# A nanobody against the flagellar protein FliT

The target was FliT, a flagellar protein from Larsenimonas, and the sequence used may be just one domain of it. The site combined a loop near its N-terminus with a helical stretch and the loop following that helix. The binder was a 113-residue nanobody.

Target sequence: MNANVTPRACYQALHKTTEALLSAAREGRFEELTERQQAYQRAFDRVAAIDTALGEADKQFEGKDELIRDVLAMNSELTRLIKEARTSLDKDTAGQQRTDKARLAYLSQSS

Starting nanobody: DVQLVESGGGLVQPGGSLRLSCAASESFIRGNNMAWYRQGPGEQRELVAVIIISGEALYADSVKGRFTISRDNAKNMVYLLMSNLRPEDTAVYYCNRSRRDPWGQGTQVTVSS

This is the structural model for those sequences.
């Protein structure tokens, strides 16, 4: 699907996909994480492309700084959840390992 | 070393079609997002379309539904297929990977009856 080159739309999509990814991670909805990571990555790639393609004046919009701060805060929380998942893997139980393995497999795909 | 070479422009009637081509070195095109820009008479250069490494395309509202950006990584080419051309599309068209990189000479598109 073709997206608009409008910076506001691209950044709003990044915010929304970041929220959805974090929500799934917090609630342990591991079956959704791959799809939501892909949506996040597509939105991030769009933002990166627009940031490179437009001049400084053309990529500014009201509320951009607050939106970026929100995304960074959500990413920090996601990073914390990844660290917790890795610490949990130090517990050596078979059932816990299967759940943590699925969780880790997803989280290890994140850069 | 190798500069961007835009081609495929020309004179066309309203409603017509053209395909623009952008050739550059492998390292300039492969692995990078690529974009088409245009500059009309007395206007500032404006972004028309972007193609992302993934293959996804982004378009300015003024050209959405009429233009298609694509790439051929094997040939190190980026294309802009322009359909249903209007006099307002008259411009010099440029491709680039970044607004900060040096520009090629561009290719002139003139839409006139």
């Amino acid at each position: 699907m073709n997206a608009n080159v409008t910076p506001r739309a691209c950044y709003q999509a990044l915010h929304k996909t970041t929220e959805a990814l974090l929500s799934a991670a917090r609630e342990g909805r591991f079956e959704e994480l791959t799809e939501r990571q892909q949506a996040y990555q597509r939105a991030f790639d769009r933002v990166a492309a627009i940031d490179t393609a437009l001049g400084e004046a053309d990529k500014q919009f009201e509320g951009k700084d607050e939106l970026i701060r929100d995304v960074l805060a959500m990413n920090s929380e996601l990073t914390r959840l990844i660290k917790e998942a890795r610490t949990s893997l130090d517990k050596d139980t078979a059932g816990q390992q299967r759940t943590d393995k699925a969780r880790l497999a997803y989280l290890s795909q994140s850069s | 070393d190798v500069q961007l070479v835009e081609s495929g422009g020309g004179l066309v009637q309203p409603g017509g079609s053209l395909r623009l081509s952008c050739a550059a070195s492998e390292s300039f095109i492969r692995g990078n997002n690529m974009a088409w820009y245009r500059q009309g008479p007395g206007e500032q250069r404006e972004l028309v379309a972007v193609i992302i490494i993934s293959g996804e395309a982004l378009y300015a509202d003024s050209v959405k539904g009429r233009f298609t950006i694509s790439r051929d990584n094997a040939k190190n080419m980026v294309y802009l297929l322009m359909s249903n051309l209007r006099p307002e599309d008259t411009a010099v068209y440029y491709c680039n990977r970044s607004r900060r990189d040096p520009w090629g000479q561009g290719t002139q598109v003139t839409v006139s009856s």

Residues are numbered sequentially along each chain, with no antibody numbering scheme. All structures and changes in binding were computed from modelled interfaces, and none was measured.

At the start, the nanobody's CDR2 lay against the helix around target Arg46 and reached the N-terminal loop, while CDR3 sat near target Leu54. From the framework, binder Leu47 packed against target Val5, Ala53 and Leu54, binder Tyr37 hydrogen-bonded to the backbone of target Ala53, and binder Asp61 hydrogen-bonded to target Asn4. Each variant added one mutation to the template, meaning the best design up to that point.

## The helix end and the CDR2 strand

Ser98Tyr put a large aromatic ring in CDR3, where the binder's serine had only grazed target Thr52. Predicted affinity was severely compromised. The model could not place the variant reliably, so there were no new contacts to inspect. A rigid ring may have been hard to accommodate beside the end of the helix.

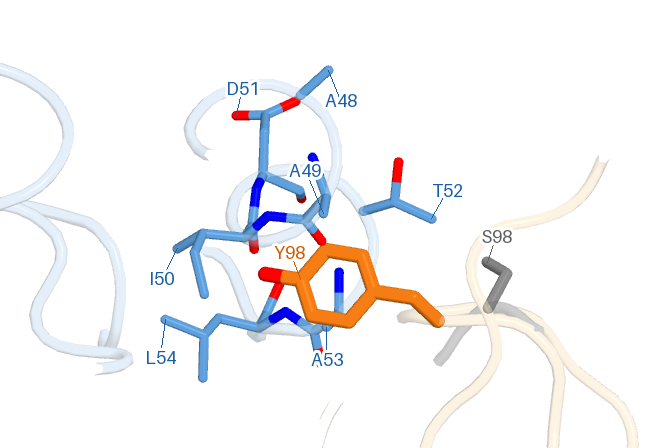
Ser98Tyr laid onto the template's pose near target Ala48 to Leu54, with the old side chain gray, the new one orange and target residues blue. These views use one predicted model apiece and draw its polar contacts as dashes; the description keeps to bonds found in a majority of the models.

Leu58Phe enlarged a CDR2 residue that packed against target Ala3, Arg46 and Ile50. The model indicated a much weaker interface and gave no trustworthy arrangement of the two chains. Both side chains are hydrophobic, so the likelier difficulty was the size and flat shape of phenylalanine.

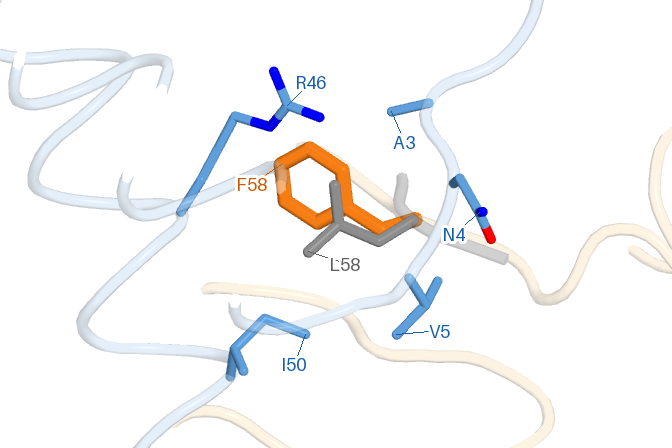
Leu58Phe with target Ala3, Asn4, Val5, Arg46 and Ile50.

Ala57Gly removed a methyl group from the neighboring binder residue, which had only brushed target Ala3. Placed in the template, it left predicted binding about where it was, and it was not kept. Glycine made no consistent contact with the target, suggesting that the methyl had contributed little.

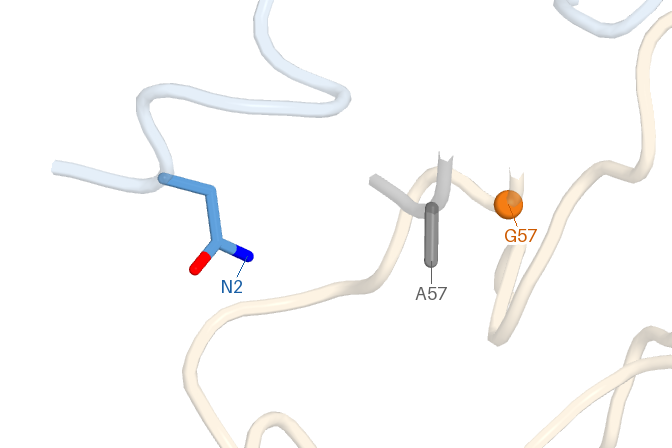
Ala57Gly near target Asn2.

## Around the target's Leu54 and Arg46

Arg99His exchanged a long, charged CDR3 side chain, which rested on target Leu54, for a compact ring. After this mutation, the binder was predicted to bind more tightly, and the variant became the template. His99 kept the Leu54 contact, added packing against target Gly55 and formed a backbone-to-backbone hydrogen bond with target Thr52. The ring probably let the two main chains settle closer together.

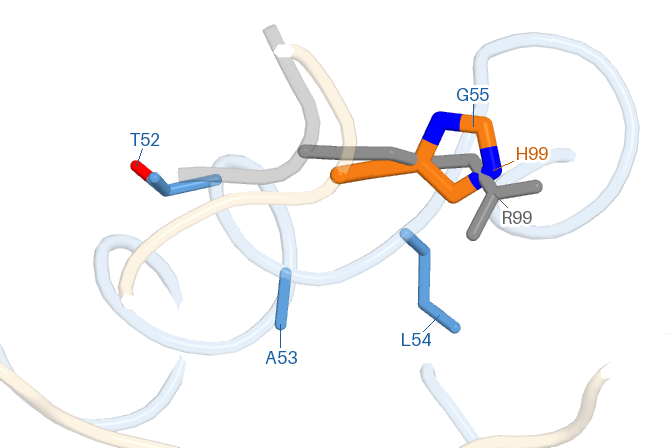
Arg99His with target Thr52, Ala53, Leu54 and Gly55.

Glu56Trp replaced a CDR2 acid that both packed against target Arg46 and formed a salt bridge with it. The mutation greatly weakened predicted binding, and no dependable complex emerged. Tryptophan can stack against arginine, but it cannot balance the charge, and its bulk may have added to the cost.

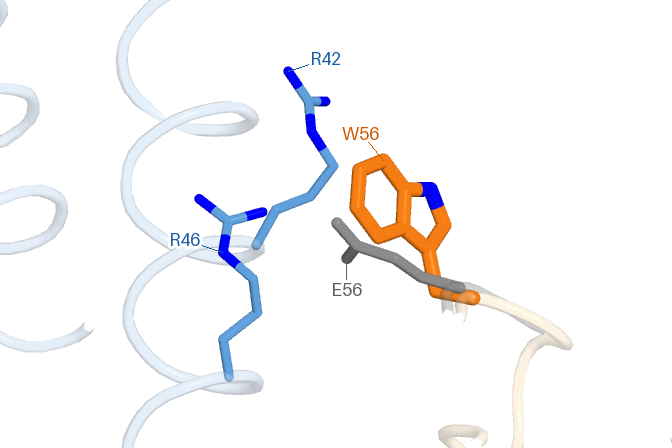
Glu56Trp laid onto the template's pose beside target Arg42 and Arg46.

Leu58Arg introduced a positive charge where the binder's leucine, in this template, lay against target Arg46. The model marked it as probably a far worse binder and left its position uncertain. Two arginines side by side could repel each other, and the longer chain may also have fitted poorly in leucine's place.

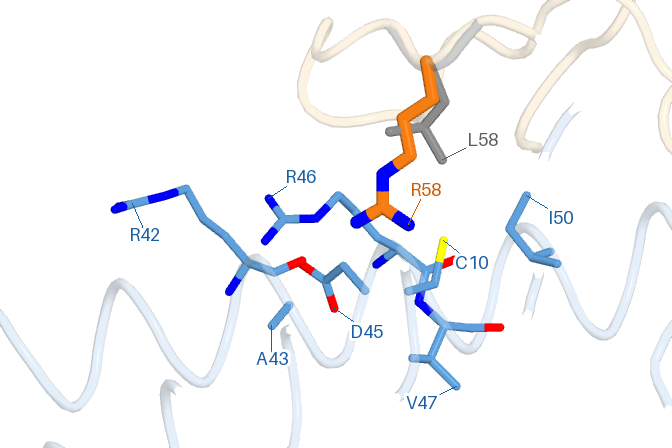
Leu58Arg laid onto the template's pose among target residues including Asp45, Arg46 and Ile50.

Ser98Arg gave a long, flexible side chain to the CDR3 position that was still skimming target Thr52. Predicted affinity improved, and Arg98 joined His99 in the template. The arginine also made only faint contact with Thr52, so the contacts did not explain the gain. Its flexibility may at least have let it fit where tyrosine had not.

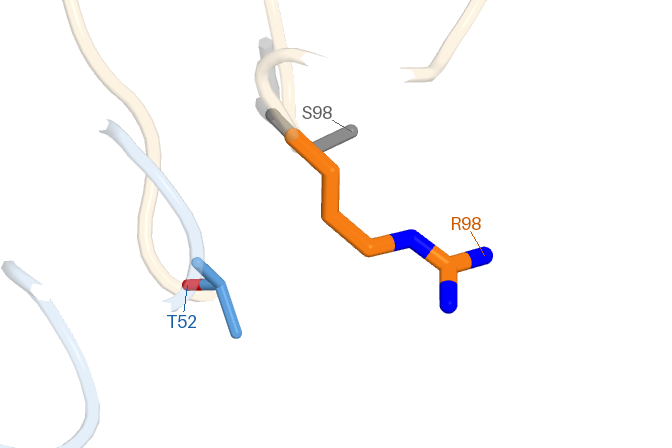
Ser98Arg beside target Thr52.

Glu56Lys reversed the charge of the binder residue that lay against target Arg46 and paired with it. According to the model, this weakened the interface sharply, and the variant had no credible placement. Lysine could not form the salt bridge and would have faced a like charge. Together with the tryptophan result, this suggested that the position needed an acid.

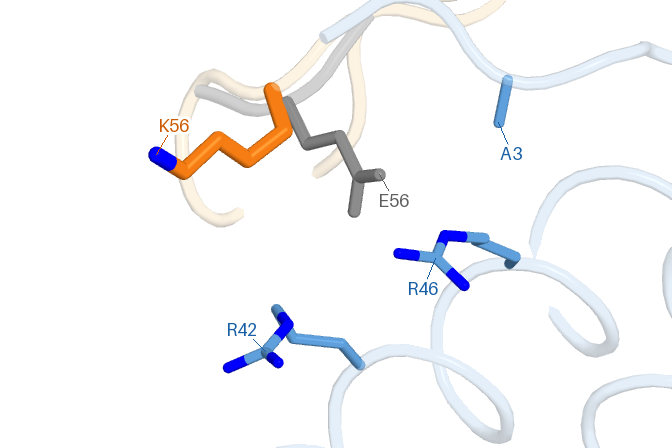
Glu56Lys laid onto the template's pose near target Ala3, Arg42 and Arg46.

## The central patch and its flanking loops

Leu58Phe was tried again, now alongside Arg98 and His99, with the leucine touching target Ala3, Arg46 and Ile50. In this template, it shifted predicted binding very unfavorably. The ring packed against target Val5, Arg46 and Ala49, giving up Ala3 and Ile50, while binder Ile52 lost its own contact with Ala49. Phenylalanine apparently could not sit as leucine did and disturbed its neighbor's packing.

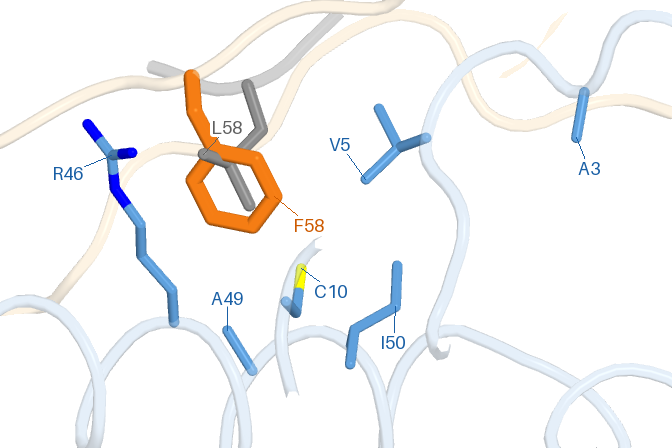
Leu58Phe with target Ala3, Val5, Cys10, Arg46, Ala49 and Ile50.

His99Tyr enlarged the binder ring that lay on target Leu54 and Gly55, at a position whose backbone bonded to target Thr52. After the mutation, binding was expected to stay much as before, and the template kept histidine. Tyr99 preserved all of those contacts, suggesting that either ring could serve. Binder Arg100 also gained a salt bridge with the target's Glu56, without a clear overall benefit.

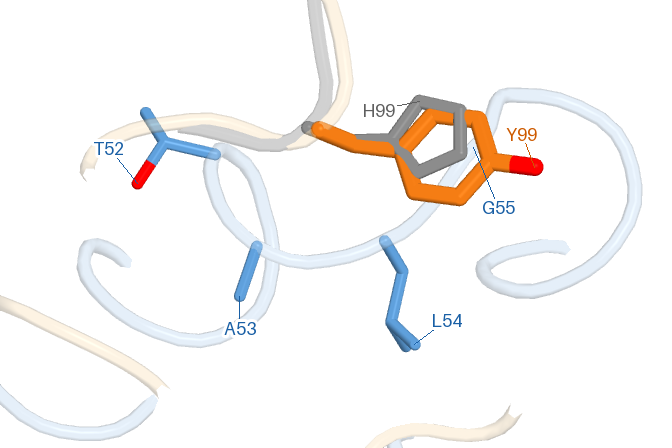
His99Tyr with target Thr52, Ala53, Leu54 and Gly55.

Glu56Asp shortened by one methylene the binder acid that packed and paired with target Arg46. It improved predicted binding and was carried forward with Arg98 and His99. Asp56 retained the salt bridge but no longer packed against the arginine, so charge seemed to matter more than nonpolar contact. A shorter side chain has less freedom to lose on binding, which may account for the gain.

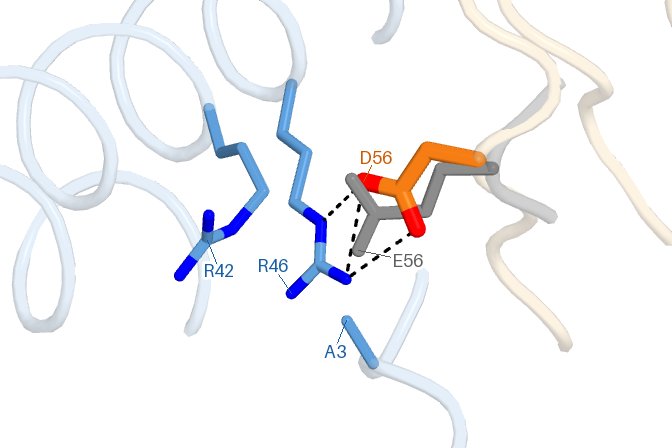
Glu56Asp near target Ala3, Arg42 and Arg46.

Tyr59Phe removed the hydroxyl from a CDR2 residue that packed against target Asn2 and made backbone-to-backbone hydrogen bonds with target Ala3 and Val5. The model rated this as probably a neutral change, and it was not adopted. Phe59 kept only the Val5 bond, so the hydroxyl and the other contacts appeared individually modest in value.

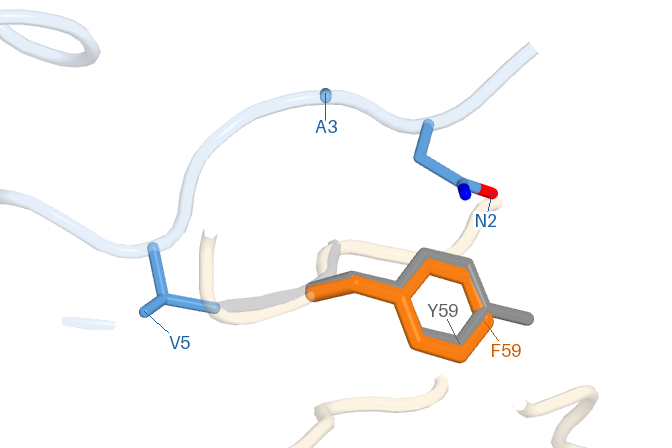
Tyr59Phe with target Asn2, Ala3 and Val5.

Leu58Tyr placed a hydroxyl-bearing ring where the binder's leucine now touched target Ala3, Asn4, Val5, Arg46 and Ile50. Predicted affinity fell steeply, and the model could not settle on a bound structure. As with phenylalanine, the ring was probably a poor match for the space between the target's N-terminal loop and helix.

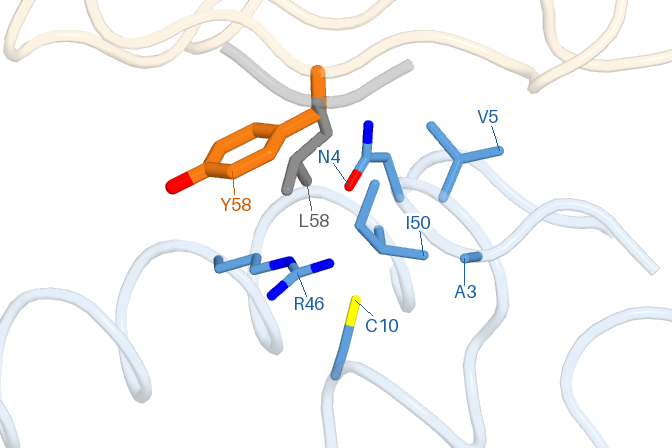
Leu58Tyr with target Ala3, Asn4, Val5, Cys10, Arg46 and Ile50.

## Along the helix and the target's main chain

His99Lys returned a flexible positive side chain to the binder position that covered target Leu54 and Gly55 and bonded to the backbone of target Thr52. The model indicated a weaker interface, so histidine stayed. Lys99 kept the packing and gained a salt bridge with target Asp58, but the Thr52 bond disappeared, as did binder Leu58's contact with target Ile50. Both rings at position 99 had supported that backbone bond and neither long, basic residue had, suggesting that it was worth more than the new ion pair.

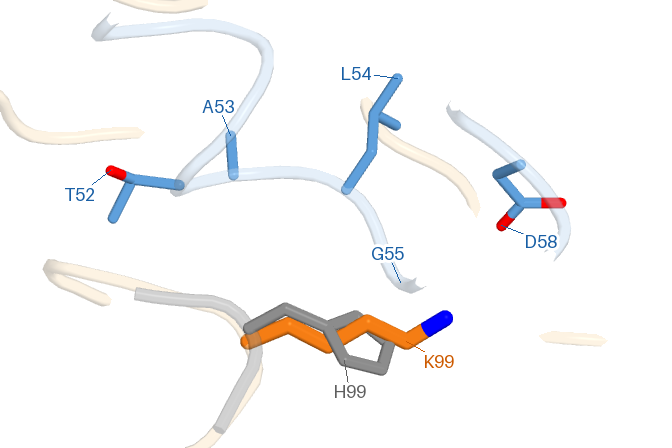
His99Lys with target Thr52, Ala53, Leu54, Gly55 and Asp58.

Arg98His put a small ring in place of the binder arginine, which by now packed against target Thr52. In the template, it moved predicted binding strongly in the unfavorable direction. His98 found no lasting contact and the nanobody shifted on the target. Across the interface, hydrogen bonds were lost between binder Asp61 and target Asn4, and between binder Lys64 and the backbone of target Asn2. Like tyrosine before it, histidine suggested that rings fitted this position poorly.

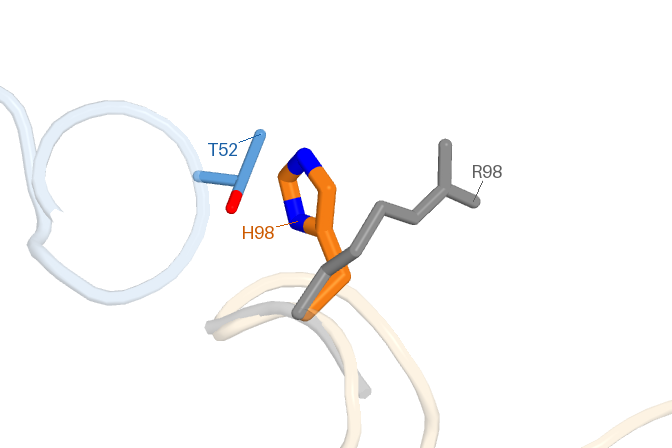
Arg98His beside target Thr52.

Ile52Tyr swapped a branched aliphatic CDR2 residue, seated against target Asp45, Arg46 and Ala49, for an aromatic one. After the mutation, the binder was expected to bind far more loosely, and its placement became unreliable. The helix face probably left too little room for tyrosine, although this was the only substitution tried there.

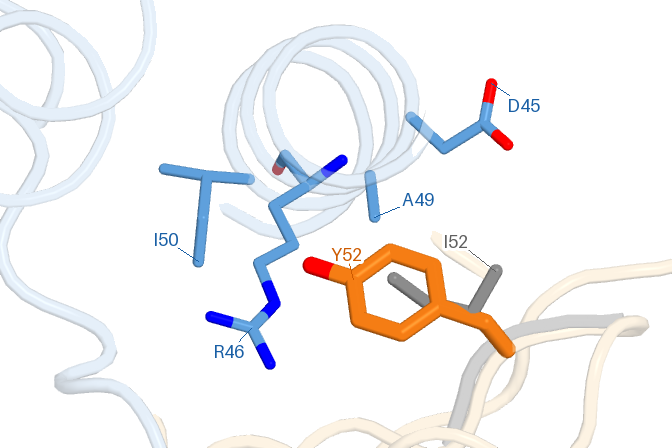
Ile52Tyr laid onto the template's pose against target Asp45, Arg46, Ala49 and Ile50.

Tyr59Asp substituted a short acid for the binder tyrosine, which rested on target Asn2 and paired through its backbone with target Ala3 and Val5. It had essentially no effect on predicted binding, and tyrosine was retained. Asp59 lost the Asn2 packing but kept both hydrogen bonds. With phenylalanine also tolerated, this position seemed to work mainly through its main chain.

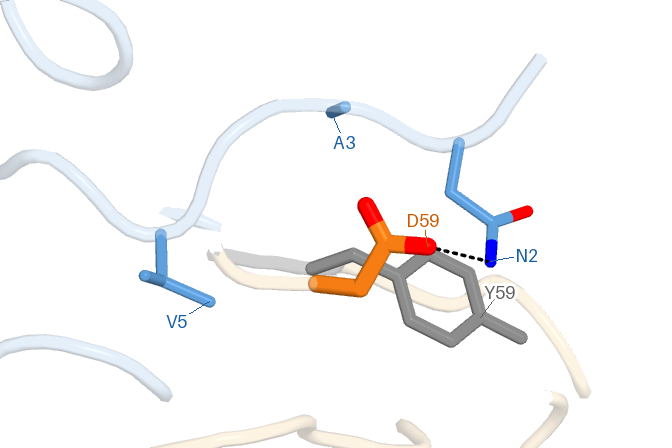
Tyr59Asp with target Asn2, Ala3 and Val5.

## The assembled interface

The best design overall was Glu56Asp/Ser98Arg/Arg99His. It was predicted to bind far better than the starting nanobody, although confidence in its modelled interface was only moderate.

Final nanobody: DVQLVESGGGLVQPGGSLRLSCAASESFIRGNNMAWYRQGPGEQRELVAVIIISGDALYADSVKGRFTISRDNAKNMVYLLMSNLRPEDTAVYYCNRRHRDPWGQGTQVTVSS

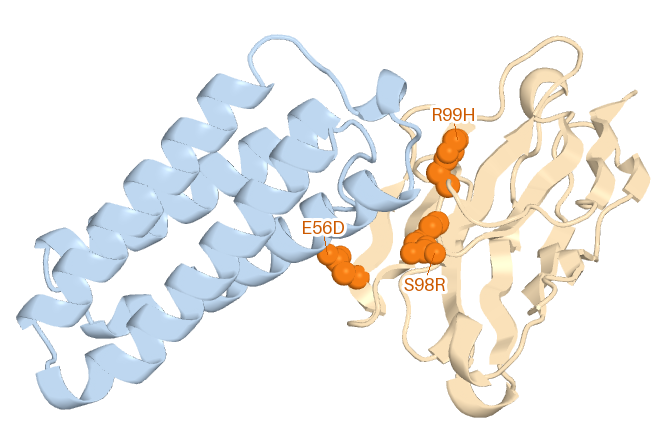
The whole final complex, with the target pale blue, the binder pale orange and the side chains that differ from the start shown as orange spheres.

## What FliT wants from a binder

Along the target helix, the predictions favored branched aliphatic residues at binder positions 52 and 58, with leucine at 58 spanning the helix and the N-terminal loop. Beside them, they favored an acid at binder position 56 to pair with target Arg46, preferably aspartate. In CDR3, they favored flexible arginine at 98, against target Thr52, and a histidine or tyrosine ring at 99, lying over target Leu54 and Gly55 while its backbone bonded to Thr52.

Binder position 59 paired with the target's N-terminal main chain and accepted quite different side chains, and position 57 tolerated glycine. The framework contacts of binder Tyr37, Leu47, Asp61 and Lys64 supported the final interface but were never tested by mutation.

The predictions argued against aromatic rings at binder positions 52, 56, 58 and 98, and against positive charge at 56 or 58, next to target Arg46. They also disfavored long, basic side chains at 99, even one that gained a salt bridge.